# Reading an antibody interface on a TfoX N-terminal domain

The target was a TfoX N-terminal domain-containing protein from Burkholderiaceae: MATRRPDPFIEHLLELMGPLAARIGPVTAKRMFGGHGLFYDGLMFALVSGGTCYLKADDATRGKFEAEGSEPFRYQSAKREVTMRHYLSLPPAALESPAAMTPWAKLAVEAALRLGNAG

The starting antibody Fv was: VH: QVQLVQSGAEVKKPGASVKVSCKASGYNIVLYGINWMRQAPGQGLEWMGWINDFLKKATYADKFQGRVTFTLDTSISTAYMELSRLRSDDTAVYYCARTKYVDFLDNKKIDIWGQGTLVTVSS VL: DVVMTQSPLSLPVTLGQPASISCRSSQSLLKSNGSNRLHWYLQKPGQSPQLLIYLVSNRESGVPDRFSGSGSGTDFTLKISRVEAEDVGVYYCMQDLKRPYTFGQGTKLEIK

Predicted structure:
């Protein structure tokens, strides 16, 4: 029987998140809704859909992503296009190295933490 | 095993300060927030605030703002709560407790509590 | 502050019988993500509080299935299908939607 090959893009993202994982523990990918979520334990901070990584963002960080041309994740539901305002596309430069990824991944984890502690 | 172990009971006079420690073991405290609660004798529970190392942020209930300070020393996995200008109505058992995230909707729970630290404030 | 009101405050129960505890909040606990931010704790005599139920109805690991939670918005209920001696203690509901996070007054469950 053939074994399933890991998604090369997911593997690349996890490699780029090595410095984050060294600090906070293992970052894992879980299948969800036609793509993957990236988690630390129960904290989701990124999603991957259609070959694009989207990082968690909130009002404190959205402007930094928008300054790089990032766009929110959108998908078609049964009745309309849905925009997920808290998931913004990863700037392309972040894919160049773990050092380039780390500031963006950190912003995503911070946004996820703040959204869980609204108040 | 995940544990929070607190420092021992303290007796203080009004106007003094107290610093309670809360040592975490069995998990990495960088992302998991620490809450502080207290319970006066025979009374219910009161939330005092929360600290998170990754965010470098402490949040205090308004009632305690200006009198309480939360700190973390991640090198020894220990959280601290310091309450100043103590009054007799600060007599309580003080608890630390861990925040854990539980799903993709950013929901959380406070799941593990320390054993509590009795602080008695008397003239 | 969000006021959490429990009923009853004292609950004597015959061993083996069901028990029900009500918790009402002064404002809705429904977050924009569709989750109600309501949790239940048990404080057994001489112990620190322990989490029983989180987000209305999710049993914490190790909590017996005789415990269940339900409700939404401002009205929530904890049920024990068959009370056992180990269930004695004070039950608290708690909300973490709005700061400060607040607890109900507690419901003391006793075996009569």
């Amino acid at each position: 029987m053939a074994t399933r090959r890991p998604d090369p893009f997911i593997e690349h993202l996890l490699e780029l998140m090595g410095p984050l994982a060294a600090r906070i523990g293992p970052v894992t990918a879980k299948r969800m809704f036609g793509g993957h979520g990236l988690f630390y334990d129960g904290l989701m901070f990124a999603l991957v859909s259609g070959g694009t990584c989207y990082l968690k963002a909130d009002d404190a960080t959205r402007g930094k992503f928008e300054a790089e041309g990032s766009e929110p994740f959108r998908y078609q539901s049964a009745k309309r296009e849905v925009t997920m305002r808290h998931y913004l596309s990863l700037p392309p430069a972040a894919l160049e190295s773990p050092a380039a990824m780390t500031p963006w991944a950190k912003l995503a984890v911070e946004a996820a933490l703040r959204l869980g502690n609204a108040g | 095993q995940v544990q929070l172990v607190q420092s021992g009971a303290e007796v203080k006079k009004p106007g003094a300060s107290v610093k309670v420690s809360c040592k975490a073991s069995g998990y990495n405290i960088v992302l998991y927030g620490i809450n502080w609660m207290r319970q006066a004798p025979g009374q219910g529970l009161e939330w005092m605030g929360w600290i998170n190392d990754f965010l470098k942020k402490a949040t205090y209930a308004d009632k305690f703002q200006g009198r309480v300070t939360f700190t973390l020393d991640t090198s020894i996995s220990t959280a601290y709560m310091e309450l100043s200008r103590l009054r007799s109505d600060d007599t309580a058992v003080y608890y630390c407790a861990r925040t854990k995230y539980v799903d993709f909707l950013d929901n959380k729970k406070i799941d593990i509590w320390g054993q509590g630290t009795l602080v008695t404030v008397s003239s | 502050d969000v006021v959490m009101t429990q009923s009853p405050l004292s609950l004597p129960v015959t061993l083996g019988q069901p028990a029900s505890i009500s918790c009402r909040s002064s404002q809705s606990l429904l977050k924009s993500n569709g989750s109600n931010r309501l949790h239940w704790y048990l404080q057994k005599p001489g112990q620190s509080p322990q989490l029983l139920i989180y987000l209305v109805s999710n049993r914490e690991s190790g909590v017996p299935d005789r415990f269940s939670g339900s409700g939404s918005g401002t009205d929530f209920t904890l049920k024990i299908s068959r009370v056992e001696a180990e269930d004695v203690g004070v039950y608290y509901c708690m909300q973490d939607l709005k700061r400060p996070y607040t607890f109900g007054q507690g419901t003391k469950l006793e075996i009569k």

The site comprised helical surfaces around Ile24 and Leu113, a strand-and-loop segment from Phe39 to Leu43, and the C-terminal tail. Antibody residues are marked HC (heavy chain) or LC (light chain), and unmarked residues are the target's. Numbering is sequential along each chain. All structures and binding outcomes here were predicted, not measured.

## The heavy-chain loops and light-chain rim

The first variant, HC F104P with LC S35N and LC Y101F, ranked worse than the starting design. HC Phe104 had rested against Met32, Phe39 and Met44, whereas proline only grazed the methionines. Neither LC position had much contact to lose, so the missing aromatic ring was the likeliest cause.

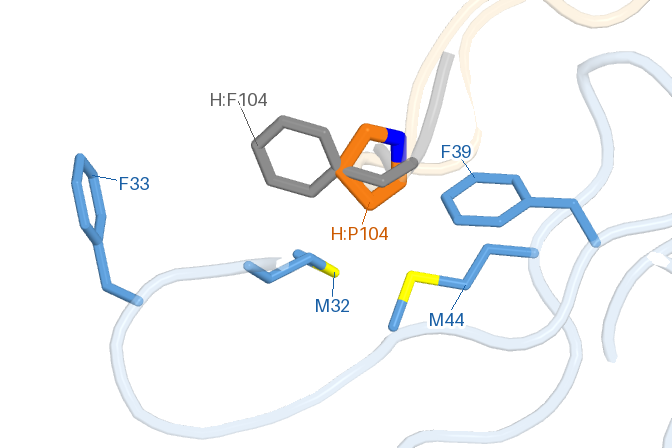
HC F104P beside Met32, Phe39 and Met44, with the old side chain gray, the new one orange and target residues blue. Throughout, dashed lines are the polar contacts of just the one model drawn; the description keeps to bonds found in a majority of the models.

HC F54D with LC R99S was far inferior by the score, and no reliable complex emerged. HC Phe54 had sat between two helices, touching Leu20, Arg23, Ile24, Lys106, Val109, Glu110 and Leu113, while LC Arg99 only brushed Gly119. Burying a carboxylate among hydrophobic side chains, next to Glu110, was probably costly.

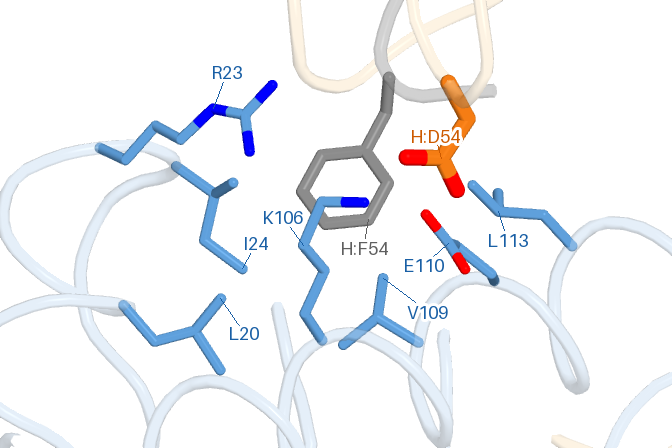
HC F54D, overlaid on the earlier pose, among Ile24, Val109, Glu110 and Leu113.

LC R37Q was predicted to be neutral. This CDR-L1 position lost its hydrogen bond to the Gly116 backbone, but HC Lys108 picked one up, possibly compensating. The starting sequence remained the working design.

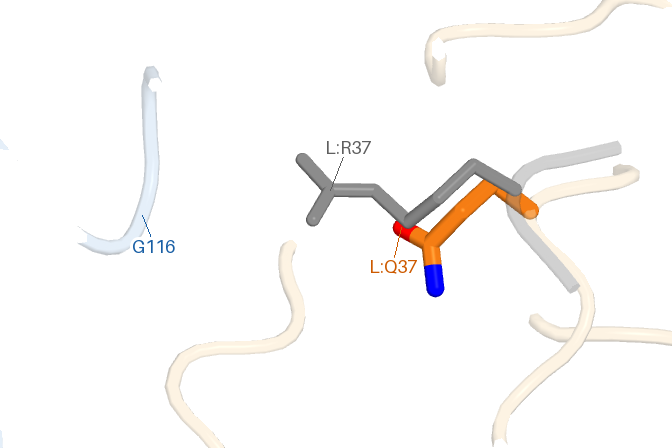
LC R37Q near Gly116.

## Around the Asp41 loop

HC L31I, HC K100R and HC D103E together ranked better and became the working design. In CDR-H1, HC Ile31 kept the contacts with Ile24, Tyr40 and Leu113, and in CDR-H3, HC Arg100 kept the Asp41 salt bridge. HC Glu103, one methylene longer than aspartate, retained the backbone hydrogen bond with Gly42 while adding a Lys30 salt bridge and packing against Phe39 and Gly42. That reach plausibly helped, though no mutation was isolated.

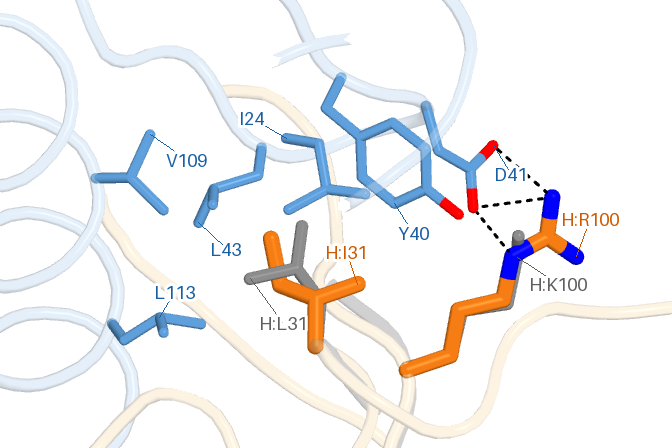
HC L31I and HC K100R with Ile24, Tyr40, Asp41 and Leu113.

With HC V30Y, HC Y32W and HC Y101Q, predicted affinity was much lower. HC Tyr101 had covered Leu43, Leu113, Gly116 and Asn117 and hydrogen-bonded to the last; glutamine kept only Leu43. The larger CDR-H1 rings gained contacts, but HC Phe54 lost Leu20 and Arg23. The extra bulk apparently could not repay those losses.

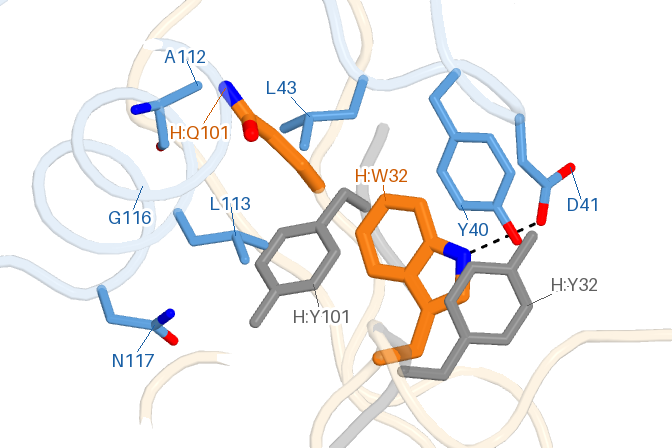
HC Y101Q and HC Y32W near Asp41, Leu43, Leu113 and Asn117.

## The helical face at Ile24 and Leu113

HC F54N was computed to be strongly unfavorable, leaving the antibody without a dependable placement. As a lone mutation, it showed how much this CDR-H2 ring mattered: even an uncharged polar side chain could not replace it between the helices.

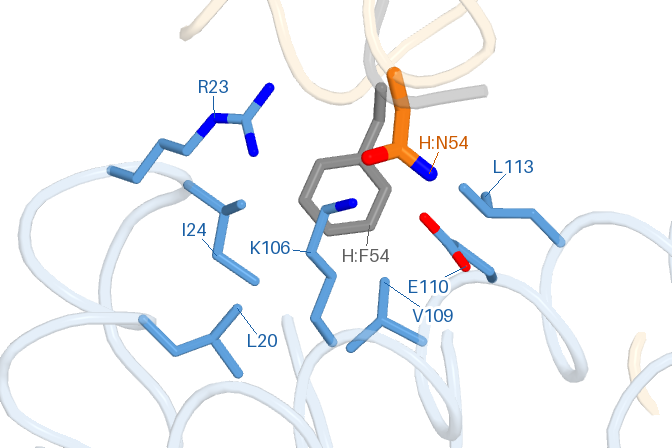
HC F54N, superimposed on the earlier pose, facing Leu20, Ile24, Val109 and Leu113.

HC V30L plus HC F54L ranked far worse, again with no trustworthy binding mode. HC Val30 had only skimmed Arg23, so suspicion fell on the loss of HC Phe54. Leucine is hydrophobic but may have lacked the breadth to span both helices.

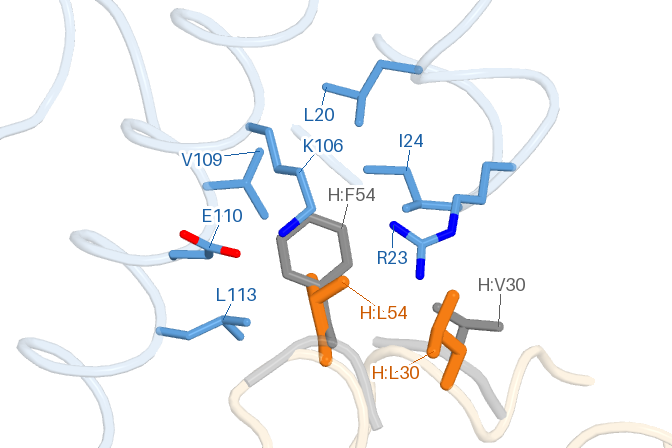
HC F54L and HC V30L with Arg23, Ile24, Val109 and Leu113.

Pairing HC I31T with HC V102W was predicted to be highly deleterious, and the docking became uncertain. Threonine would put a hydroxyl against Ile24, Tyr40 and Leu113, while tryptophan might crowd the spot where HC Val102 had just reached Gly42. Either could have been responsible.

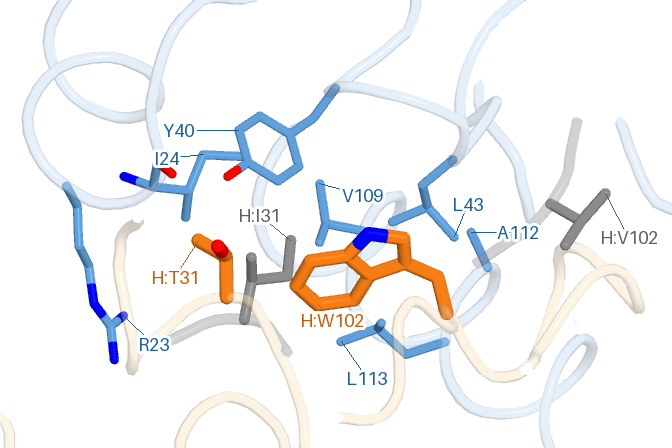
HC I31T and HC V102W, overlaid on the earlier pose, near Ile24, Tyr40, Leu43 and Leu113.

## CDR-H3 and its neighbors

HC K108T ranked about level with the working design and was not kept. Packing shifted from Asn117 to Gly116, suggesting that the lysine's charge had contributed little.

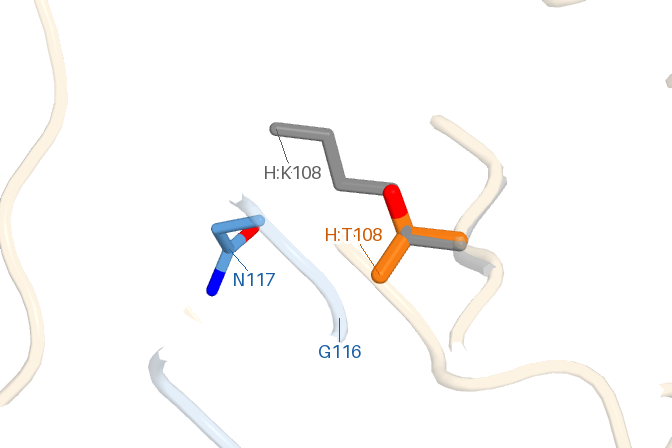
HC K108T beside Gly116 and Asn117.

The reversions HC R100K and HC E103D, combined with HC L105F, were inferior by the score. The Asp41 salt bridge survived, and HC position 105 made no stable contact either way. HC Asp103, however, lost Lys30 and Phe39 and hardly met Gly42, supporting the inference that glutamate's length mattered.

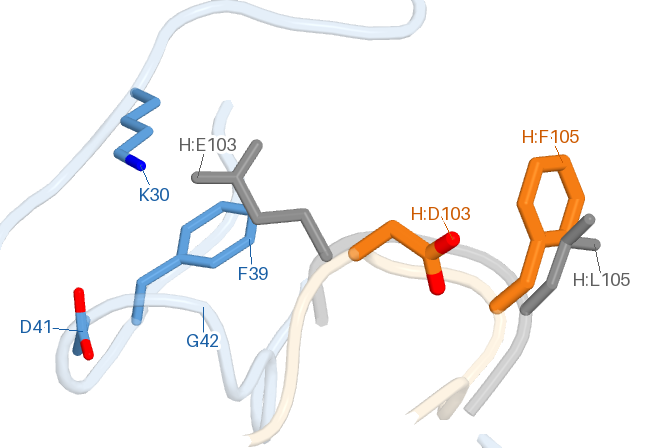
HC E103D and HC L105F with Lys30, Phe39 and Gly42.

For HC I31T, HC Y32W and LC K31V, predicted affinity was far lower, with no convincing complex. The original residues had supplied packing around Ile24, a hydrogen bond to Asp41, and hydrogen bonds to the Leu115 and Ala118 backbone, respectively. Both variants containing HC Thr31 fared badly, but neither tested it alone.

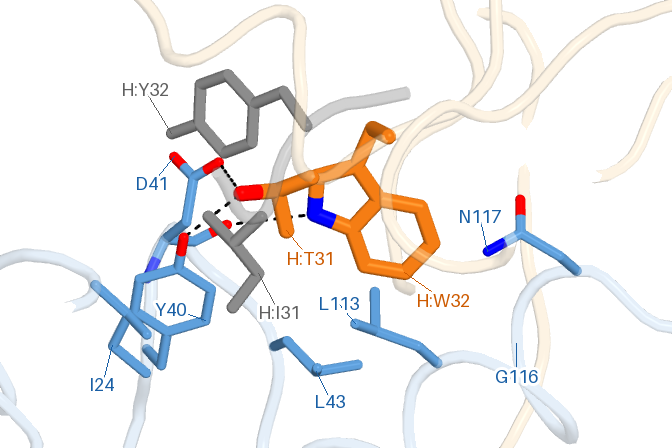
HC I31T and HC Y32W near Ile24, Tyr40, Asp41 and Leu113.

HC R100L was computed to be neutral and was not adopted. Leucine gave up the Asp41 salt bridge for a glancing contact. Ion pairs often gain little once the cost of shedding water is paid, which may have applied here.

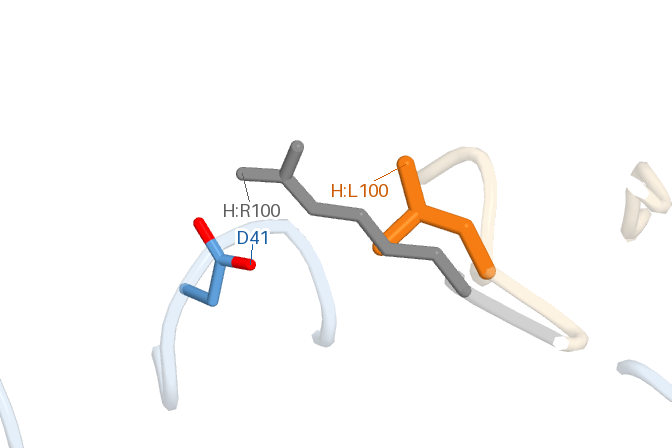
HC R100L next to Asp41.

The variant carrying HC L55K, HC F104R and LC S32N ranked much worse and could not be placed reliably. HC Leu55 had lain against Glu110, Leu113 and Arg114, and HC Phe104 against Met32; LC Ser32 had no lasting contact. Replacing two hydrophobic contacts with positive charges, one beside Arg114, was the probable problem.

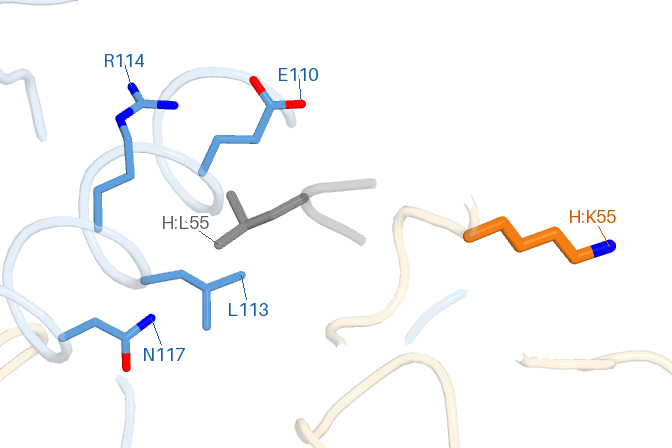
HC L55K, superimposed on the earlier pose, by Glu110, Leu113 and Arg114.

## The helix end at Asn117

HC Y32N with HC K108R was predicted to be beneficial, and both entered the working design. HC Arg108 kept the Asn117 packing and added hydrogen bonds to the Gly116 and Ala118 backbone, although two LC hydrogen bonds nearby disappeared. HC Asn32 only brushed Tyr40 and Asp41, which tyrosine had engaged closely. Arginine's multiple donors suit the free carbonyls at a helix end and may explain the gain, but the mutations were not separated.

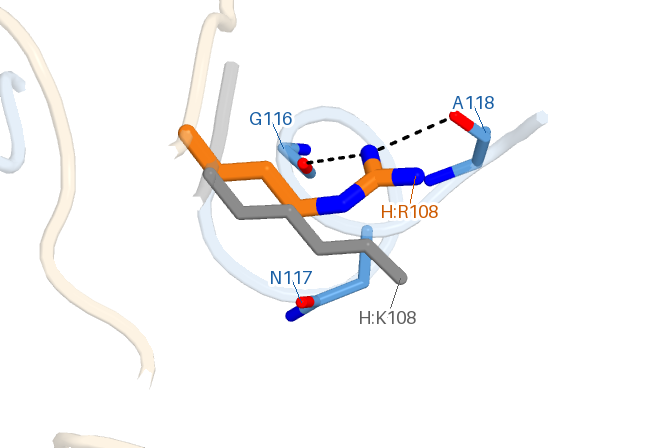
HC K108R with Gly116, Asn117 and Ala118.

HC N52Q, in CDR-H2, was superior by the score and was retained. Asparagine had scarcely reached Leu113, whereas glutamine lay against it and hydrogen-bonded to Asn117, so the extra methylene seemed to close a gap. HC Asn32 also gained a hydrogen bond to Tyr40, while HC Leu55 lost Arg114.

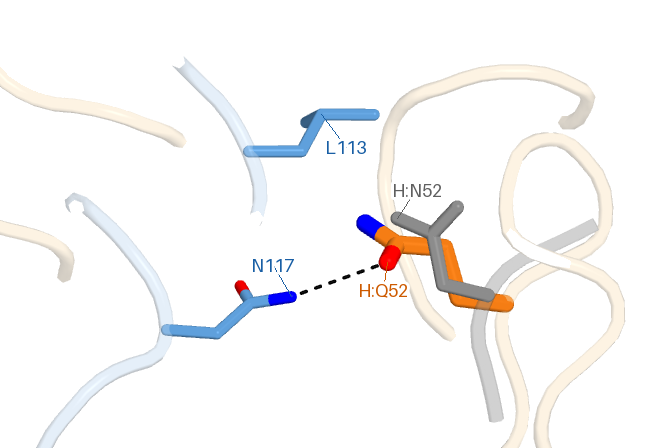
HC N52Q beside Leu113 and Asn117.

## The whole interface

The best design carried HC L31I, Y32N, N52Q, K100R, D103E and K108R, with LC unchanged. It ranked far better than the start and had a confidently predicted interface.

Its sequence was: VH: QVQLVQSGAEVKKPGASVKVSCKASGYNIVINGINWMRQAPGQGLEWMGWIQDFLKKATYADKFQGRVTFTLDTSISTAYMELSRLRSDDTAVYYCARTRYVEFLDNRKIDIWGQGTLVTVSS VL: DVVMTQSPLSLPVTLGQPASISCRSSQSLLKSNGSNRLHWYLQKPGQSPQLLIYLVSNRESGVPDRFSGSGSGTDFTLKISRVEAEDVGVYYCMQDLKRPYTFGQGTKLEIK

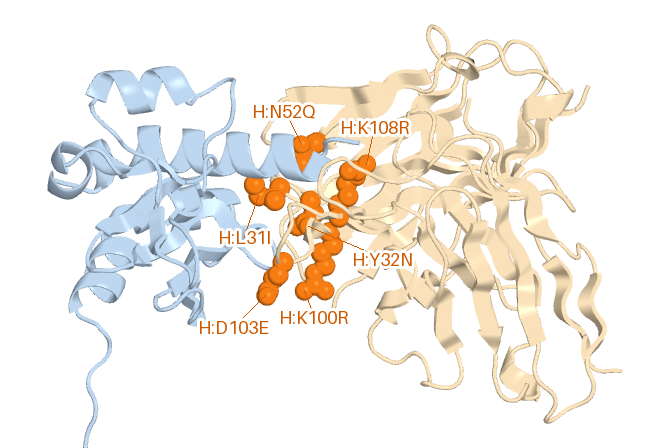
The final complex, with the target pale blue, the antibody pale orange and mutated side chains as orange spheres.

The predictions favored a hydrophobic center on Ile24 and Leu113: above all the ring of HC Phe54, supported by aliphatic HC Ile31 and HC Leu55 and aromatic HC Tyr101. Around it, they favored polar side chains with enough reach, most clearly HC Gln52 for Asn117, and probably HC Glu103 for Lys30 and HC Arg108 for the tail backbone. The HC Arg100 salt bridge and LC Arg37 hydrogen bond were each dispensable.

The clearest thing to avoid was a small polar residue at HC position 54. Combined mutations also argued, less directly, against leucine there, threonine at HC 31, tryptophan at HC 32, lysine at HC 55, and removing the rings at HC 101 or HC 104.